The binder covers a mixed surface on a response regulator receiver protein from Chloroflexales: a helix bearing an exposed tryptophan, with acidic residues at one end and basic ones at the other, and the loops nearby. Neither this 94-residue minibinder nor any of its mutants has been made or tested, so all structures and outcomes here are computed.

Target sequence: MHILIIDDEPDLCWALERMLKADGVTVTAVGLGAAALDLVRQYDFALAFIDAILPDSHGMQVAQQIHALSPHTRLVMMSGYYYEEDRTLSQVPLVGFLAKPFLRADVQAMLQHAFADEAQQQEAWVWPTSC

Starting binder: MTVREYVEAIDDKLMEKYGERVLAVDYDDIDDLTYVVMVVVTDDVDPKDVLDDINDVGDIPAKIEVRHKPGVGGRKGYFAIILKIDKSEFEPEN

Predicted complex (target, then binder):
């Protein structure tokens, strides 16, 4: 299983990679939307974590483009802000929203939600606003 | 002690004391001579206290760097606490 992280904060990406580390899981991290799109054209990603604000683009636009290129890639938006309005305006089916800084338990719950989707897919998951 | 045992002991100690505020504890094997041990915590944890806790696990010489990403929009930020340690301080893995 291959997971993509699209975020320009290197220490947080490092932490998220470690939270995702498991047998049979490969994680690739990039800091730019353009780099992420190049990778999606070349490789199949089961899941992508996408920062809402990237140096070269808006994360929701990157999510839309990834969905067009790879409709089966599960998409999680990450944000340091509350974007309740953004979720209601999205045309892209998101697995959920992850508030920064995300906790180990929040990431694990998101993974369970994302991959328990076959007969049991639920509402989009929204992480609590950190403690 | 191996580096894996050291990192696991740090993780156990910090999780007991700080709980969910500990975002990551792990190491990287970046070259033939050095391990990089990294601890990421939310910024309501004092990194000086974390360093004292790490030292309680093992008094191992390290080059220490602390990086701070402040929070935005009323959310907490985080500290990355980085220890560069000579591999000779640890026993080999089996």
């Amino acid at each position: 299983m291959h997971i993509l992280i699209i975020d320009d904060e290197p220490d947080l990406c490092w932490a998220l990679e470690r939270m995702l580390k498991a047998d049979g899981v490969t994680v690739t991290a990039v800091g730019l939307g353009a780099a992420a799109l190049d990778l999606v054209r070349q490789y199949d990603f089961a899941l992508a974590f996408i920062d809402a604000i990237l140096p070269d683009s808006h994360g929701m636009q990157v999510a839309q483009q990834i969905h067009a290129l790879s409709p089966h890639t599960r998409l999680v938006m990450m944000s340091g802000y509350y974007y309740e309005e953004d979720r209601t305006l999205s045309q892209v089916p998101l697995v959920g929203f992850l508030a920064k800084p995300f906790l180990r338990a929040d990431v694990q719950a998101m993974l369970q939600h994302a991959f328990a989707d076959e007969a049991q897919q639920q509402e989009a998951w929204v992480w609590p606003t950190s403690c | 002690m191996t580096v894996r045992e050291y990192v696991e002991a740090i993780d156990d100690k910090l999780m007991e004391k700080y709980g969910e505020r500990v975002l990551a504890v792990d190491y990287d094997d970046i070259d033939d001579l050095t391990y990089v041990v990294m601890v990421v915590v939310t910024d309501d944890v004092d990194p000086k206290d974390v360093l004292d806790d790490i030292n309680d696990v093992g008094d191992i010489p390290a080059k220490i760097e602390v990086r701070h990403k402040p929070g935005v929009g009323g959310r907490k930020g985080y500290f990355a606490i980085i220890l560069k340690i000579d591999k000779s301080e640890f026993e080999p893995e089996n």

The binder lays its sheet against target W14 and A15, between acidic E9 and D11 on one side and basic R18 and K21 on the other. The start of its first strand meets target L103 and R104. Both chains have a D11, so its owner is always named. Swaps are always in the binder, and each mutant is built on and compared with the current lead, initially the starting design.

What is the effect of A24M with V40N on binding to the target?

Prediction: Negative, and strongly so. In the current lead, binder A24 and V40 both rest against target W14 and A15, while the mutant has no reliable placement. Methionine may be too long for this close fit, and asparagine too polar for it, but the two effects cannot be separated. Neither swap is kept.

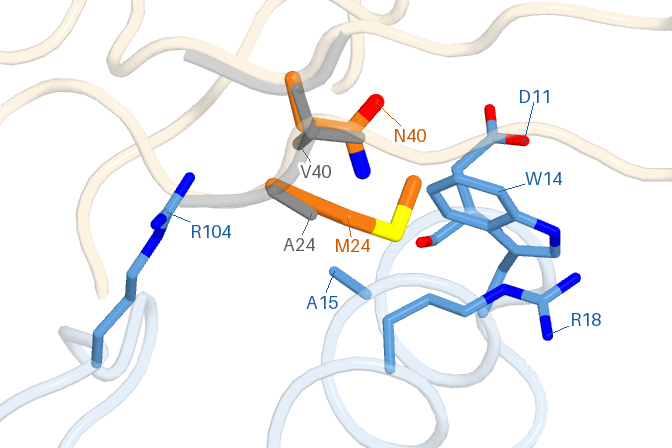
A24M and V40N overlaid on the lead's pose near target W14 and A15, with old side chains gray, new ones orange and target residues blue. Dashes in these pictures mark polar contacts in a single prediction; only those that persist from model to model count as bonds in the text.

How do V7A, I10T and E16A rate together: helpful, harmful or neutral?

Prediction: Helpful. All three sit in the binder's first helix, and none touches the target consistently before or after. The contacts do not explain the gain, though a change in how the helix settles against the rest of the binder is conceivable. This mutant becomes the current lead, with all three swaps carried forward.

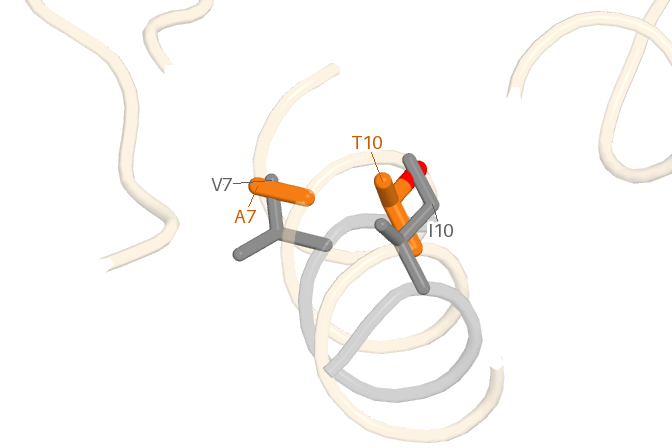
V7A and I10T, with no target residue near enough to draw.

Does the mutant with L23I, A24F and V25I hold onto the target as well as before?

Prediction: No, it holds on far less well. Along the lead's first strand, L23 leans on target L103 and forms a backbone hydrogen bond to target R104, A24 meets target W14 and A15, and V25 only grazes the surface. No dependable binding mode emerges after the swaps. A phenyl ring in an alanine's space could push the strand away, although either isoleucine may contribute. The lead stands.

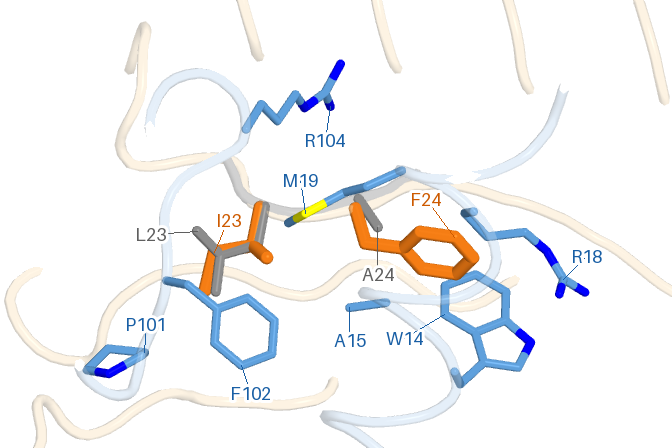
A24F and L23I overlaid on the lead's pose near target W14, A15, M19 and R104.

Is it true that L23I, M38I and Y78F would leave binding unaffected?

Prediction: No, binding would drop sharply. Besides changing binder L23, this mutant alters M38, which lies on target D11 and W14 from the second strand, and Y78, which hydrogen-bonds to target E9 from the fourth. Its position on the target is uncertain. Isoleucine branches close to the backbone and phenylalanine lacks a hydroxyl, so both shape and polar pairing may suffer. The swaps are dropped.

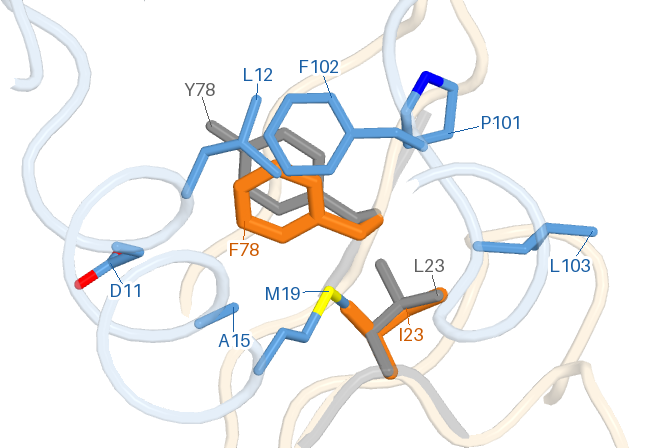
Y78F and L23I overlaid on the lead's pose near target D11, L12, M19 and L103.

Could you tell me whether M15K, V22K and Y27S are likely to hurt the interaction?

Prediction: Yes, they likely hurt it badly. In the lead, M15 on the first helix lies against target R104, loop residue V22 makes a backbone hydrogen bond to that arginine, and Y27 brushes target R18. The mutant finds no convincing fit. Placing lysines beside a positively charged arginine plausibly causes repulsion, though the lost tyrosine ring could matter too. The lead is unchanged.

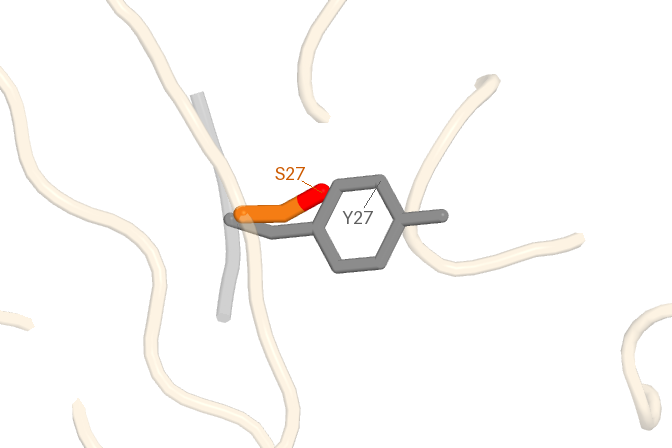
Y27S overlaid on the lead's pose, with no target residue near enough to draw.

What is the effect of L23R with V72K on binding?

Prediction: Negative, by a wide margin. Binder L23 ordinarily touches target L103, and V72 reaches from a loop to target G80 and Y81. With both replaced, the binder cannot be placed reliably. Long, charged side chains are probably poor substitutes at these nonpolar contacts, and R23 would also sit near the like charge of target R104. Both are set aside.

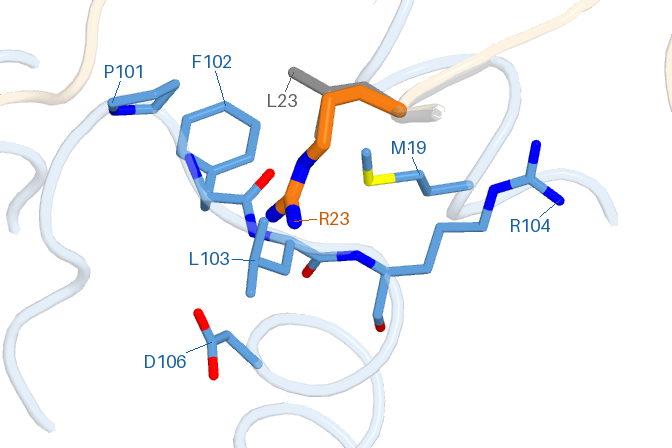
L23R overlaid on the lead's pose near target M19, L103 and R104.

Rate V36S with M38R: helps, hurts or neutral?

Prediction: Helps. Binder M38 simply rests on target D11 and W14, whereas R38 forms a salt bridge with that aspartate and still lies against the tryptophan. Arginine seems suited to the spot because it combines a long stem for the ring with a positive tip for the acid. Position 36, on the same strand, has no lasting target contact either way, but its share of the gain is not isolated. Both swaps join the current lead.

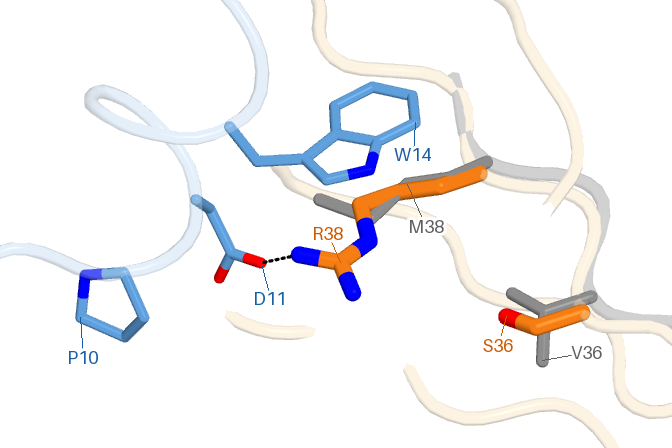
M38R and V36S with target P10, D11 and W14.

With V22W, L23V and R67F, does the binder still grip the target as well?

Prediction: No, its grip is much weaker. The lead's V22 and L23 make backbone hydrogen bonds to target R104, L23 nestles against target M19 and L103, and R67 on the third strand pairs with target D11. The mutant has no well-defined docking position. Phenylalanine cannot replace the salt bridge, and the resized side chains at 22 and 23 may unsettle the backbone pairing. None is retained.

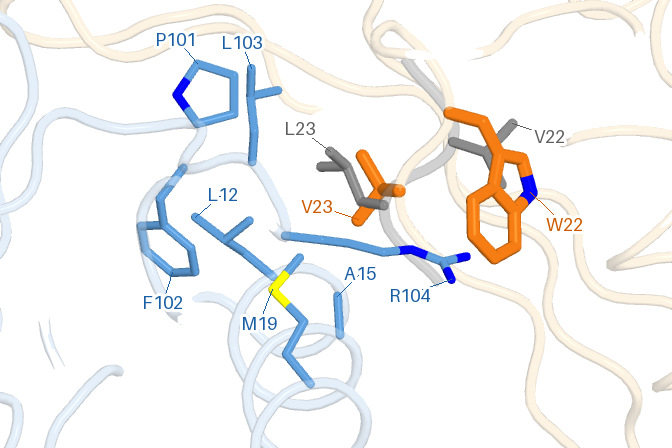
L23V and V22W overlaid on the lead's pose near target M19, L103 and R104.

Would A7E, K76P and D86A leave binding as it is?

Prediction: No, binding would fall steeply. Binder A7 and D86 have no regular contact with the target, and loop residue K76 only skims target K100 and P101, yet the modelled complex becomes unreliable. Such light contacts do not account for that. Proline might distort the loop leading to binder Y78, or the charge changes might act indirectly. The lead stays.

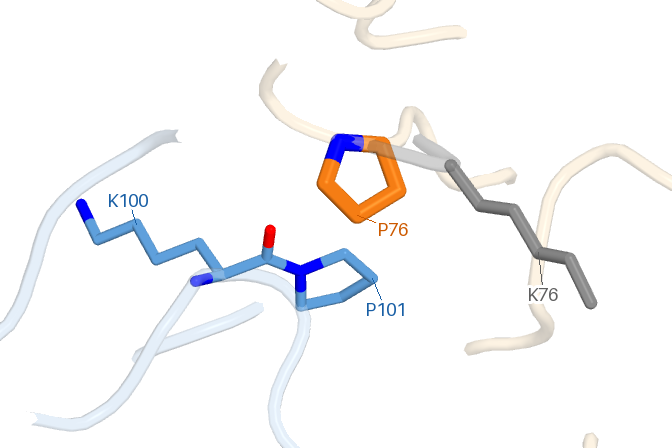
K76P overlaid on the lead's pose near target K100 and P101.

Could you let me know whether G73P, K76H and Y78F are likely to harm the interaction?

Prediction: Yes, they likely harm it. Binder position 73 loses its faint touch on target Y81 and Y82, while H76 skims the target much as lysine does. F78 lies against target E9, D11 and L12 but lacks tyrosine's hydrogen bond to E9. That missing bond is a reasonable suspect, alongside a loop stiffened by proline. The mutant is not adopted.

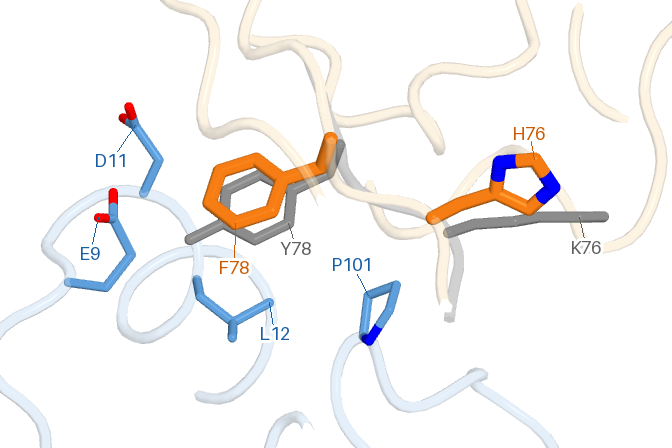
Y78F and K76H with target E9, D11, L12 and P101.

How do D26V and R38Y together affect binding?

Prediction: Negatively, and the loss is large. In the lead, D26 lies on target W14 and forms salt bridges with target R18 and K21, while R38 pairs with target D11. No trustworthy arrangement is found for the mutant. Neither new side chain is charged, so the binder probably loses its match to both the basic and acidic ends of the helix. Both swaps are discarded.

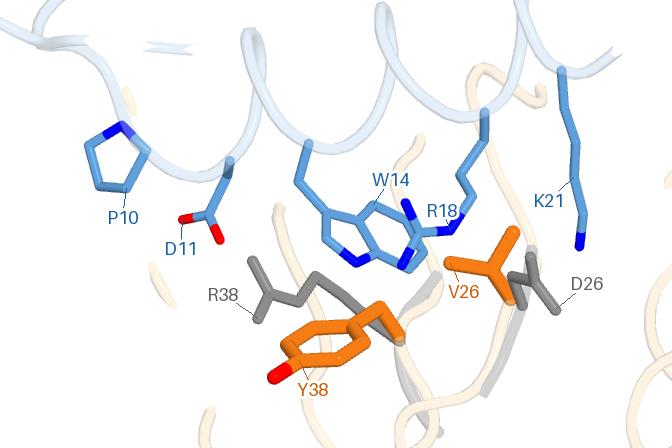
D26V and R38Y overlaid on the lead's pose near target D11, W14, R18 and K21.

Does the combination of R38M, I54V and G58A help, hurt or make no difference?

Prediction: It hurts. Methionine at binder position 38 still touches target W14 but gives up the salt bridge to target D11, and binder E20 loses contact with target L103. Positions 54, in the second helix, and 58, in a loop, have no stable target contact in either form. The result supports a role for arginine at 38 without isolating it, and the lead keeps R38.

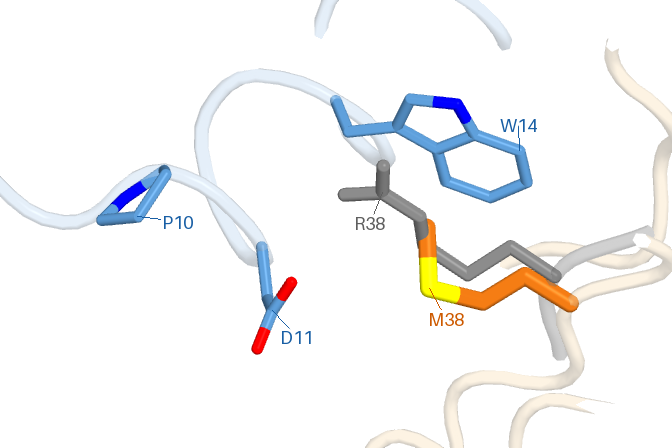
R38M with target P10, D11 and W14.

Does the mutant carrying A7V, D28E and K69R hold on as well as the current lead?

Prediction: No, it holds on much less well. Binder E28 preserves the aspartate's hydrogen bond to target W14 and salt bridge to target R18. R69 stays against target E9 and even adds a salt bridge, while position 7 still has no consistent target contact. The contacts leave this loss unexplained. A7V does undo part of an earlier gain, but any of the swaps could be responsible, and none is kept.

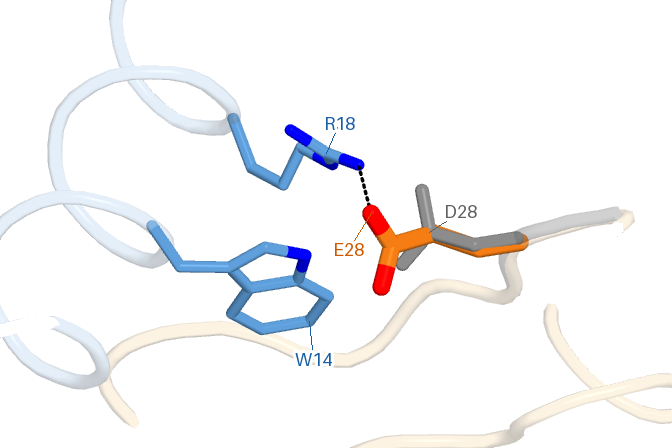
D28E with target W14 and R18.

Is it true that binding would be unaffected by L23H, R38E and R67I?

Prediction: No, it would drop greatly. The lead's R38 and R67 both form salt bridges with target D11. Here one becomes an acid and the other nonpolar, and the binding mode is no longer clear. Glutamate probably repels the aspartate, while histidine may fit target M19 and L103 less comfortably than leucine. The lead remains in place.

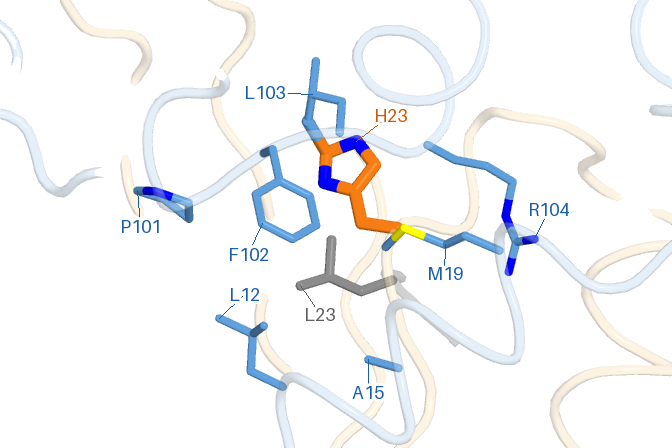
L23H with target M19, F102, L103 and R104.

Would you mind telling me whether R38L, K76G and Y78L are likely to hurt the interaction?

Prediction: Yes, they likely hurt it severely. Leucine can supply neither binder R38's salt bridge to target D11 nor binder Y78's hydrogen bond to target E9, and the mutant has no secure placement. Depriving this acidic patch of polar partners is a plausible cause. Glycine may also loosen the loop beside target K100 and P101. These swaps go no further.

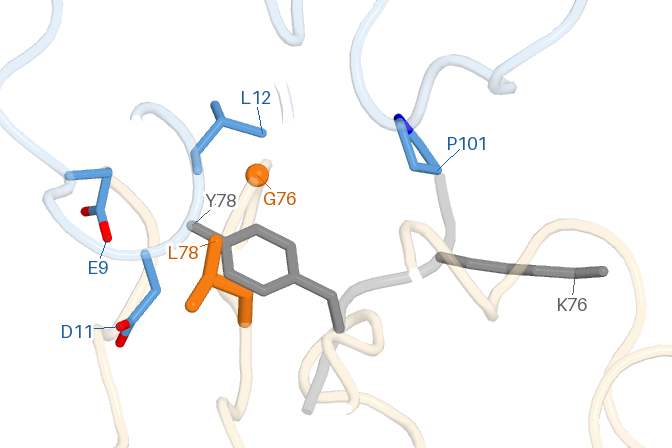
Y78L and K76G with target E9, D11, L12 and P101.

What verdict describes the effect of D11P, V25A and Y78F on binding?

Prediction: Negative, heavily so. Proline removes binder D11's salt bridge to target R104 and may bend the first helix. A25 no longer brushes that arginine, and F78 loses the hydrogen bond to target E9 while resting on target D11 and L12.

The changes spread: hydrogen bonds from binder L23 to target R104 and from binder D28 to target W14 disappear. New contacts from binder A24 to target R18 and a salt bridge from binder K69 to target E9 apparently do not compensate. The lead is retained.

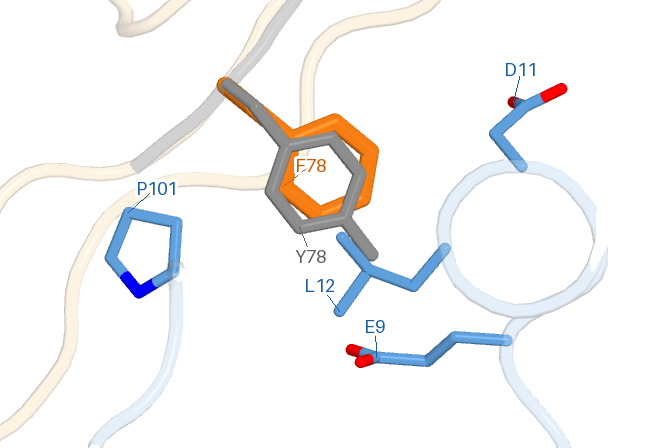
Y78F with target E9, D11, L12 and P101.

How would you rate D11N with Y78D: helps, hurts or neutral?

Prediction: Hurts, a great deal. Binder D11 normally pairs with target R104, and Y78 bonds to target E9 while covering target L12. The mutant's position is unresolved. Asparagine lacks the charge for the salt bridge, and aspartate at 78 trades a ring for a negative charge that the nearby target acids probably repel. Neither is carried forward.

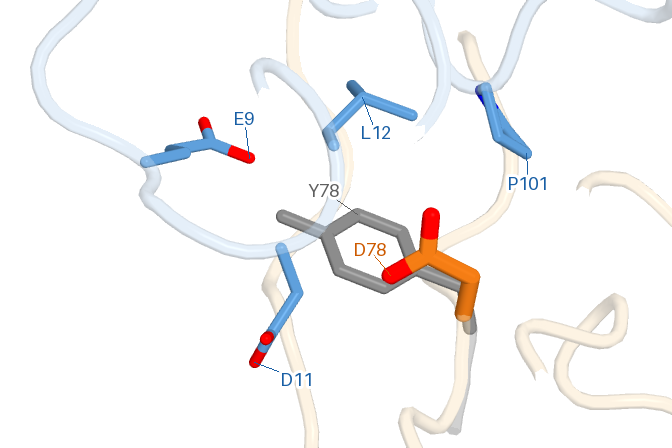
Y78D overlaid on the lead's pose near target E9, D11 and L12.

Does the binder hold onto the target just as well with A16E and R38A?

Prediction: No, far less well. Alanine is too short to reproduce binder R38's contacts with target D11 and W14, and no credible complex emerges. Methionine there keeps the tryptophan contact and a defined fit, which suggests that reach matters as well as charge. However, A16E also reverses an earlier swap at a position without regular target contact, so the cause may be shared. Both are left out.

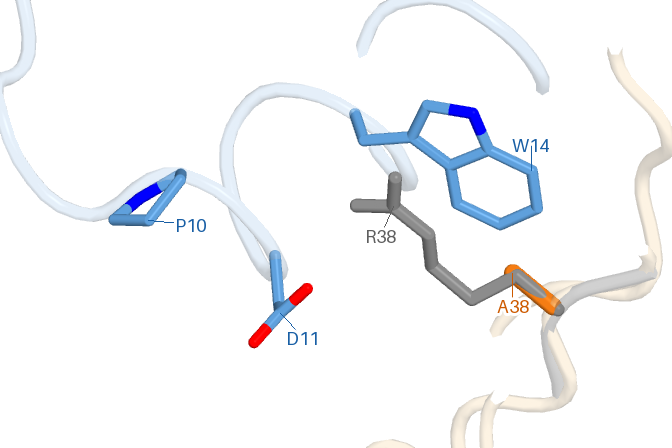
R38A overlaid on the lead's pose near target P10, D11 and W14.

The best design overall carries V7A, I10T, E16A, V36S and M38R. It is predicted to be far better than the starting binder, with a confidently modelled interface.

Its sequence: MTVREYAEATDDKLMAKYGERVLAVDYDDIDDLTYSVRVVVTDDVDPKDVLDDINDVGDIPAKIEVRHKPGVGGRKGYFAIILKIDKSEFEPEN

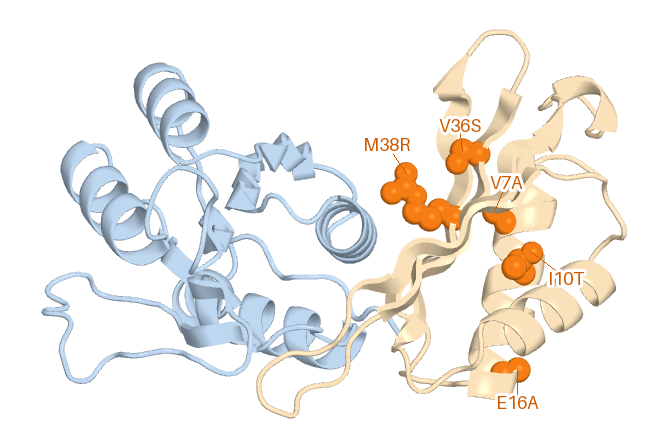
The whole final complex, with the target pale blue, the binder pale orange and side chains that differ from the start as orange spheres.

What does this target want from a binder?

The predictions favor a compact nonpolar center flanked by matching charges, although every mutant combines swaps and individual roles remain inferences. In the center, small A24 and V40 fit against target W14 and A15. Leucine at 23 meets target M19 and L103, with backbone bonds from binder positions 22 and 23 to target R104.

Around that center, the predictions favor arginines at binder positions 38 and 67 for target D11, and tyrosine at 78 for target E9 and L12. They favor aspartates at binder positions 26 and 28 for the basic patch of target R18 and K21, and at 11 for target R104. The first-helix set of A7, T10 and A16 is also worth keeping, for reasons the contacts do not reveal.

They disfavor mutants that add bulk at 24, replace L23, put positive charge beside target R104 or negative charge beside target E9 and D11, strip those acids of polar partners, or introduce proline into the first helix or the loop before Y78.